# A helical minibinder against a Gloeobacterales inositol-phosphate phosphatase

Target phosphatase: MEPTPEYLLEIARQTAWGAADIVLDYYKQPIAIEEKLDGPVTTADIAADRFILEQLRSEFGTRQFAYLSEETIGGGERFDRPLVWVIDPIDGTRDFIDGTGEFAVHIALVEEGRPILGAVAWPVRECVYFARKGGGAFVEDRAGRRERIRVSEVTVPKECRIIVSRAHRDWRLDALLARLPKKEQIIHGGLGCKLCSIAAGEAEVYIGLSGKTAPRDWDLAAPQLVLEEAGGTVSRFDSEPLIYNRADMRLWGGLIASNGLTHARWCAQLPGLLEQVEQAGPNL

Starting binder, 64 residues: HPALRLLFKMQERAKLNVDYFLKNKDSMSEEDREFHEFSLPIQKEFIAKYAASVAAMLAEEARQ

The two are predicted to dock like this:
Amino acid sequence: MEPTPEYLLEIARQTAWGAADIVLDYYKQPIAIEEKLDGPVTTADIAADRFILEQLRSEFGTRQFAYLSEETIGGGERFDRPLVWVIDPIDGTRDFIDGTGEFAVHIALVEEGRPILGAVAWPVRECVYFARKGGGAFVEDRAGRRERIRVSEVTVPKECRIIVSRAHRDWRLDALLARLPKKEQIIHGGLGCKLCSIAAGEAEVYIGLSGKTAPRDWDLAAPQLVLEEAGGTVSRFDSEPLIYNRADMRLWGGLIASNGLTHARWCAQLPGLLEQVEQAGPNL
Amino acid sequence: HPALRLLFKMQERAKLNVDYFLKNKDSMSEEDREFHEFSLPIQKEFIAKYAASVAAMLAEEARQ
Repeated sequence: MEPTPEYLLEIARQTAWGAADIVLDYYKQPIAIEEKLDGPVTTADIAADRFILEQLRSEFGTRQFAYLSEETIGGGERFDRPLVWVIDPIDGTRDFIDGTGEFAVHIALVEEGRPILGAVAWPVRECVYFARKGGGAFVEDRAGRRERIRVSEVTVPKECRIIVSRAHRDWRLDALLARLPKKEQIIHGGLGCKLCSIAAGEAEVYIGLSGKTAPRDWDLAAPQLVLEEAGGTVSRFDSEPLIYNRADMRLWGGLIASNGLTHARWCAQLPGLLEQVEQAGPNL
Repeated sequence: HPALRLLFKMQERAKLNVDYFLKNKDSMSEEDREFHEFSLPIQKEFIAKYAASVAAMLAEEARQ
């Protein structure tokens, strides 16, 4: 018997909680203060990745499902299965290392290049955001309270709170932000933390650029679905959708995630502004 | 049995979800109540599915 979307999400949500506990246990340890930052993070990534894959494989097997994670990239079976689990055991590695608390666990299921369910655990906040296509978006706390979340109702760009990354500060992004209407800027670390904050109505828009590097499928699949089910929108600057599970799993180009109500306004402005910024150069 | 310990934690969360709903259902909005009512049998299935394995683990640990 094929599992229902609801059962798939239930396992994803429970697995996200278990992974968050593992990640939090590593995060609380003092070894990062005195040692190489990449070592302890790598151990936490590996432990969480192993736990997630073991839980999902034990429950769902490999006949209908393939598995793609940042730490365990499989073979070509993800092109031959109808459903692909897409996993980031720790999104926001710099924030984990720096102790900001703004890192997350991402678990998504992708069908035909699109996320159909997702869970995003935020270990330091002790919560899990979760959604399935058509079911709405929710946040759960440690005590088991599950509350529906929705994006904000802000419709005017100058009233928007724009989320910016703490790391990966591209000079082009700084120049764009200086030229965009906004109420304020809010700093968040990982992409899951950013998009789930928008999903919960705490901000209205995130703008990202790719250059030498780009976000991977696992950075965005789960939080994209949570945001979409809360009423938000994720696209490229030209309004084209993100497509997942391609051979090149990097999501090149400008990225915008918003409360939906302002999305068209951002897409109308950003391509032209980016062109102006790039023509002017980094020394404005 | 580290895997069974994690199943125990997952089972405990399902129990928390059921307890929260039963305690608060009369004060919820209709939309929230419908979600929790839809979720309830899934939580109960989760609790039941691993019950024997978890019980065996806890009994073994109690003997040590």

The binder's two helices lie across a helical face of the target bearing Tyr7, Glu10, Gln14 and Trp17. Phe51 and Glu59 of the target flank one side, and its arginine-rich loop and strand, Arg142 to Arg148, flank the other.

All structures and effects described here are computed, not measured. Each design is compared with the baseline, the best design so far. Substitutions always refer to the binder.

## Helix 1 and the target's loop

The first design combines N17Q and M57L. Binder Asn17 hydrogen-bonds to target Arg13, Glu140 and the Gly144 backbone, while Met57 has no lasting contact. Computed binding goes up, and both substitutions enter the baseline. The binder shifts, and its Gln17 bonds to target Gln14 and the Arg142 backbone. The longer amide may suit this placement, but its effect cannot be separated from that of M57L.

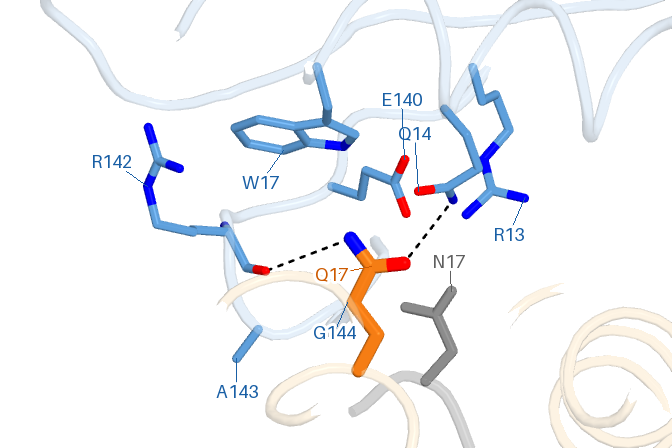
N17Q, with the old side chain gray, the new one orange, and target residues including Gln14, Glu140 and Arg142 blue. In every panel, a dashed line is a polar contact in that particular model; the discussion ignores those that don't recur across predictions.

Next come R13K, Y20W and Q43R. Binder Arg13 meets target Gln14, Trp17, Asp21 and Arg142; Tyr20 rests on target Ala143 to Arg145; and Gln43 grazes target Glu10 and Gln14. Computed binding drops sharply. No reliable placement emerges, so contacts cannot identify the cause.

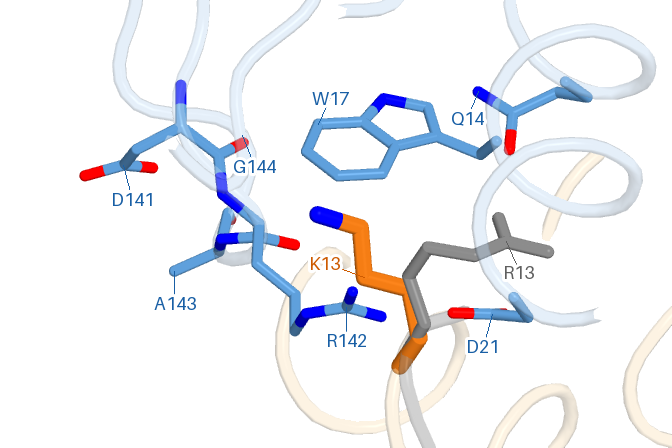
R13K, overlaid on the baseline pose, near target Gln14, Trp17 and Asp21.

F8R and I47V alter residues that make no regular contact with the target. The result is a large fall in computed binding. Neither replacement engages the target, so any explanation is indirect, perhaps poorer packing within the binder.

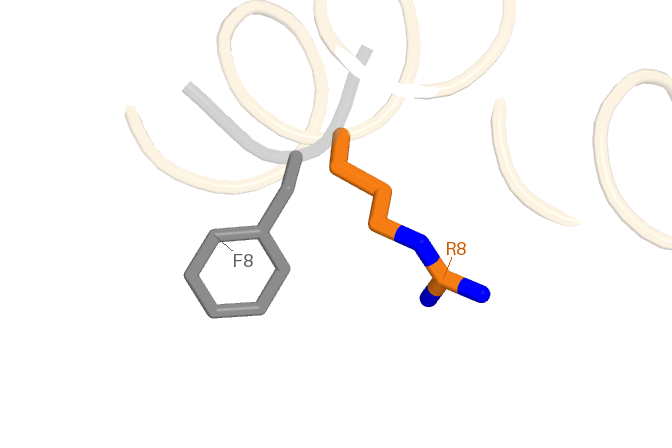
F8R, with no target residue close enough to draw.

Q17N is paired with E45N. Binder Gln17 holds target Gln14 and the Arg142 backbone, whereas Glu45 has no steady partner. Computed binding goes down steeply. The binder shifts, Asn17 recovers its original bonds, and Asn45 brushes target Tyr7. Asparagine's low helix propensity could matter at position 45, though this design isolates neither substitution.

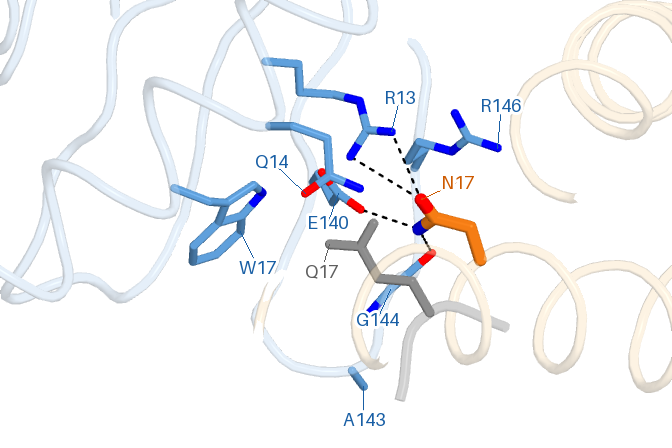
Q17N beside target Arg13, Glu140 and Gly144.

## Helix 2 and the target's first helix

L6K, I42V and F46H change three hydrophobic residues, which lie against target Asp21 and Ile22, Tyr7 and Glu10, and Ile11 and Gln14, respectively. Computed binding falls far below the baseline. Binder Lys6 keeps only target Ile22, Val42 keeps both neighbors, and His46 bonds to target Gln14 but leaves Ile11. Reduced nonpolar burial is a plausible shared cause.

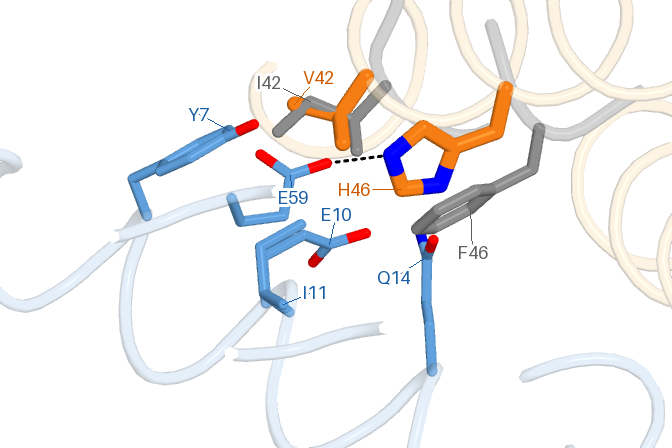
I42V and F46H against target Tyr7, Glu10, Ile11 and Gln14.

Another design carries E31Q, D32P and I42M. Binder Glu31 and Asp32 form salt bridges with target Arg148 and Arg146, and Ile42 covers target Tyr7 and Glu10. Computed binding goes down heavily, and the binder's position becomes uncertain. Lost charge pairing or a proline-distorted helix could be responsible, as could the methionine.

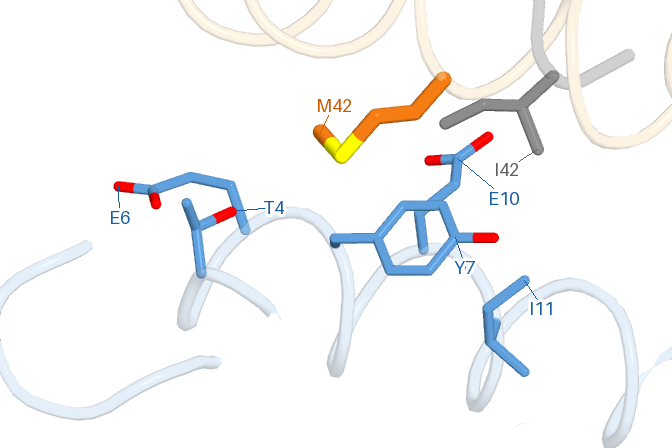
I42M near target Glu6, Tyr7 and Glu10.

## Around target Glu140 and Glu6

Q17N now appears with E30D and K44Y. Of the old residues, only Gln17 engages the target, at Gln14 and Arg142 to Gly144. Computed binding rises, making this the baseline. The binder shifts, and Asn17 again bonds to target Arg13, Glu140 and Gly144, while Asp30 and Tyr44 make no lasting contact. Since Q17N accompanies both a fall and a rise, its companions probably decide the difference.

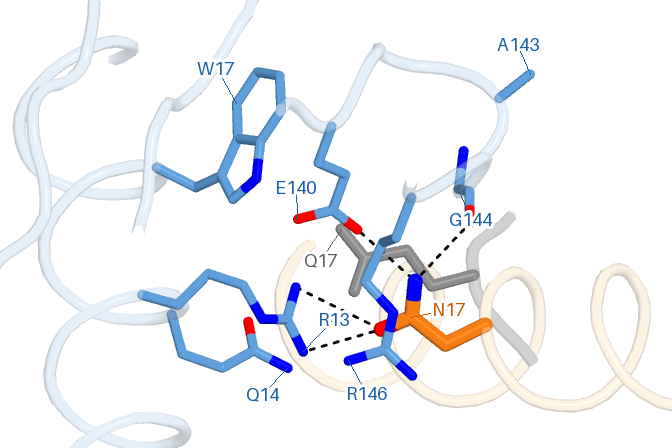
Q17N among target Arg13, Glu140, Gly144 and Arg146.

R13V and N17M replace two binder residues that both engage target Glu140, one by a salt bridge and one by a hydrogen bond. A steep drop in computed binding follows, with no dependable pose. Nonpolar side chains cannot supply those bonds, which may explain the loss.

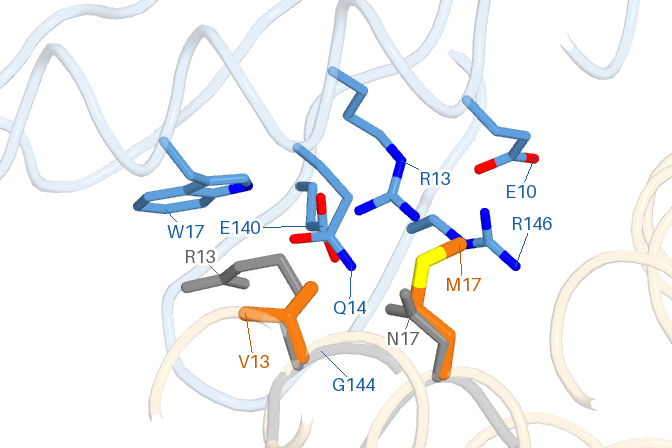
R13V and N17M, overlaid on the baseline pose, near target Gln14, Trp17 and Glu140.

I42V alone shortens a side chain that touches target Glu6, Tyr7 and Glu10. Computed binding goes down. Valine retains the latter two but loses Glu6, suggesting that isoleucine's extra carbon helps fill this patch.

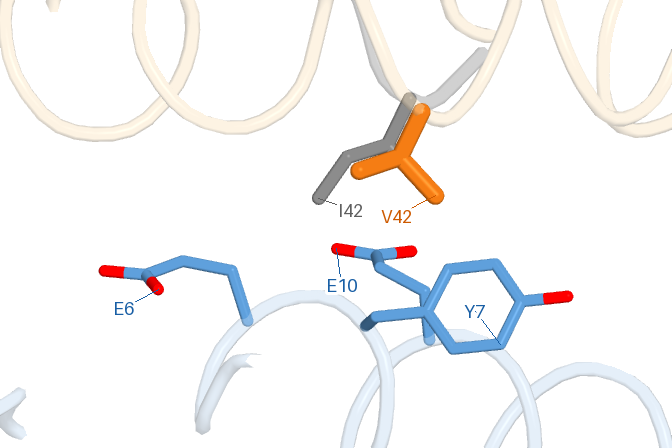
I42V against target Glu6, Tyr7 and Glu10.

R13L also stands alone. Binder Arg13 lies along target Gln14 and Trp17 and bonds to Glu140 and the Asp141 backbone, though it sits near two target arginines. Computed binding plunges, leaving no trustworthy pose. Arginine's reach and polar bonding apparently outweigh any repulsion.

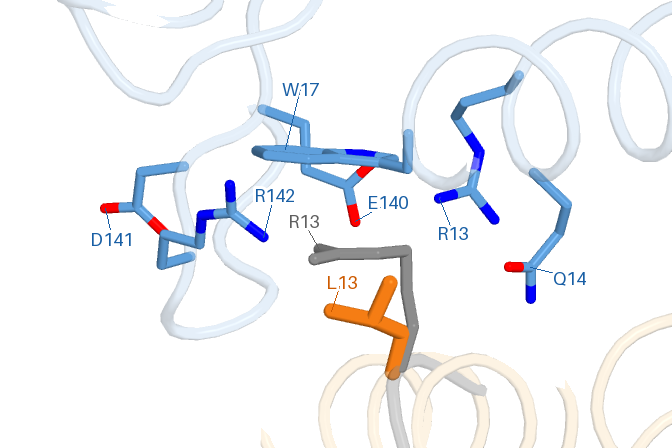
R13L, overlaid on the baseline pose, near target Trp17, Glu140 and Asp141.

L16A trims a leucine that rests on target Ala143. Computed binding declines. The alanine only skims target Ala143 and Gly144, probably being too short to cover the loop, and binder Lys9 loses its salt bridge to target Asp21.

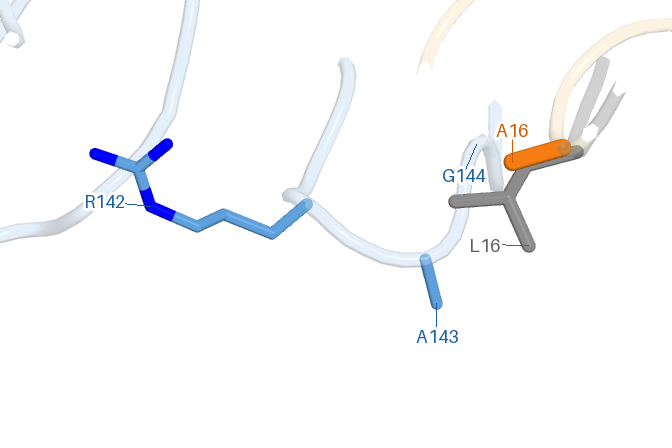
L16A beside target Arg142, Ala143 and Gly144.

## Target Gln14 and the binder's C-terminal end

A14H and A56K replace two alanines, the first just reaching target Gln14 and the second lacking a steady contact. Computed binding goes up, and both are kept. Binder His14 hydrogen-bonds to target Gln14, and Glu31 gains a salt bridge to target Arg150. These bonds may contribute, although A56K could also matter.

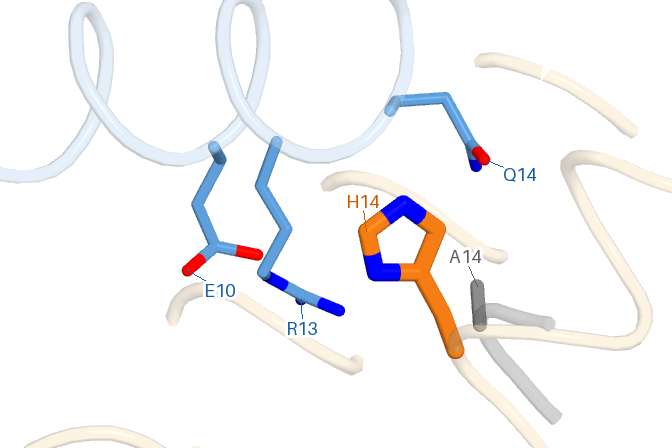
A14H near target Glu10, Arg13 and Gln14.

A55L changes another alanine with no regular target partner. Computed binding climbs, and the leucine joins the baseline. It makes no steady contact either, but the binder shifts: its Arg5 pairs with target Asp25, and its Leu6 settles against target Gly18 and Ile22. The benefit seems indirect, possibly arising from how the binder's helices pack.

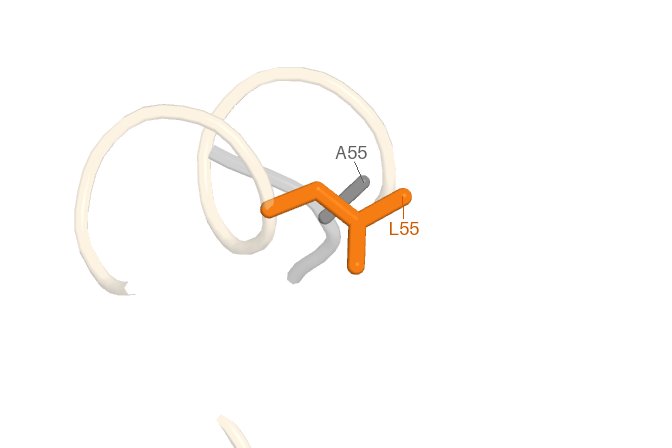
A55L, with the old binder overlaid on the new pose and no target residue close enough to draw.

## The charged rim and target Ile11

K9I and F46R come together. Binder Lys9 touches target Asp21 and pairs with Asp25, while Phe46 nestles among target Ile11, Gln14, Thr15 and Gln55. Computed binding goes down. Ile9 forfeits the salt bridge, and Arg46 gains one with target Glu59 but leaves Thr15. The new pairing may not repay the lost charge and aromatic packing.

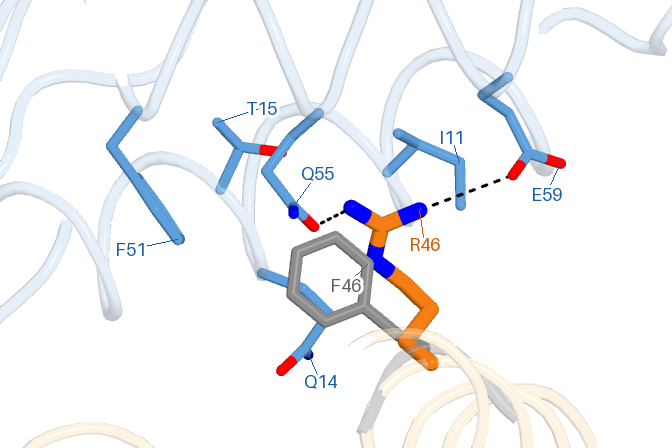
F46R among target Ile11, Gln14, Thr15, Gln55 and Glu59.

K9S and E31L replace that same lysine and the glutamate paired with target Arg146 and Arg148. Computed binding is essentially unchanged, and the baseline stays. Binder Ser9 hydrogen-bonds to target Asp21 and Arg142, while Leu31 only grazes target Arg146. Either the salt bridges contribute little, or the new bonds compensate.

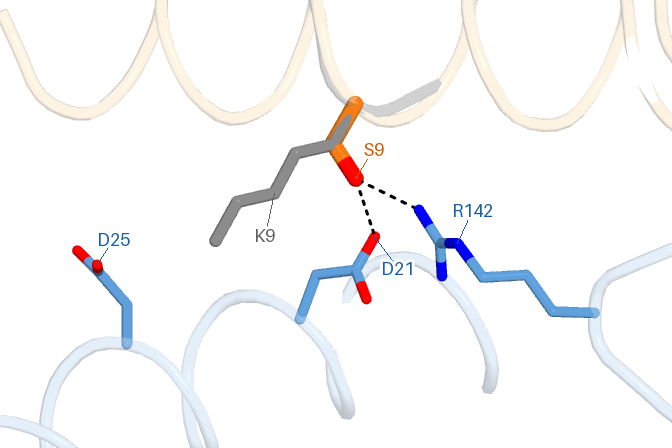
K9S near target Asp21, Asp25 and Arg142.

R13N, Q43D and F46L alter three binder residues that all touch target Gln14, the first two through hydrogen bonds. Computed binding falls sharply, and no reliable pose is found. Losing binder Arg13 may be enough, judging from R13L, but the other substitutions could add to the effect.

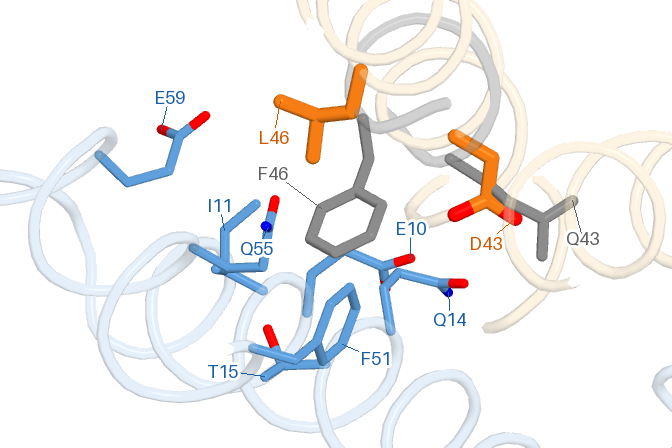
F46L and Q43D, overlaid on the baseline pose, near target Glu10, Ile11 and Gln14.

## The interface as a whole

The best design overall is the baseline established by A55L: HPALRLLFKMQERHKLNVDYFLKNKDSMSDEDREFHEFSLPIQYEFIAKYAASVLKLLAEEARQ

It carries A14H, E30D, K44Y, A55L, A56K and M57L. Its computed binding is far above that of the start, and its interface is confidently predicted, yet none of these six residues steadily touches the target in the final model.

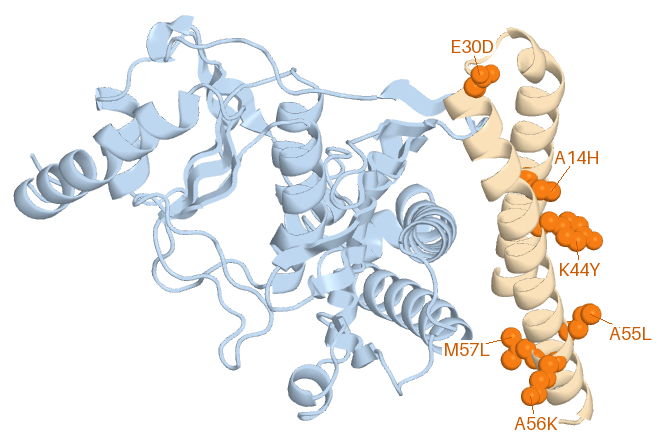
The final complex, with the target pale blue, the binder pale orange, and side chains that differ from the start as orange spheres.

The predictions favor arginine at binder position 13, reaching target Gln14 and Trp17; every design that replaces it fares much worse. They also favor substantial hydrophobic side chains: Ile42 over target Tyr7 and Glu10, Leu16 by the loop in the pose where it is tested, and, less directly supported, Phe46 over target Ile11 and Leu6 near target Ile22.

Either amide can serve at binder position 17, depending on context. At the rim, basic binder residues face target Asp25 and Glu59, and acidic ones face target Arg146 and Arg148, although Lys9 and Glu31 are jointly replaceable. The predictions argue against shrinking the hydrophobic contacts and, more tentatively, against making them polar or placing proline in helix 2. They also reward attention beyond the contact surface, where leucine is favored over alanine at binder position 55.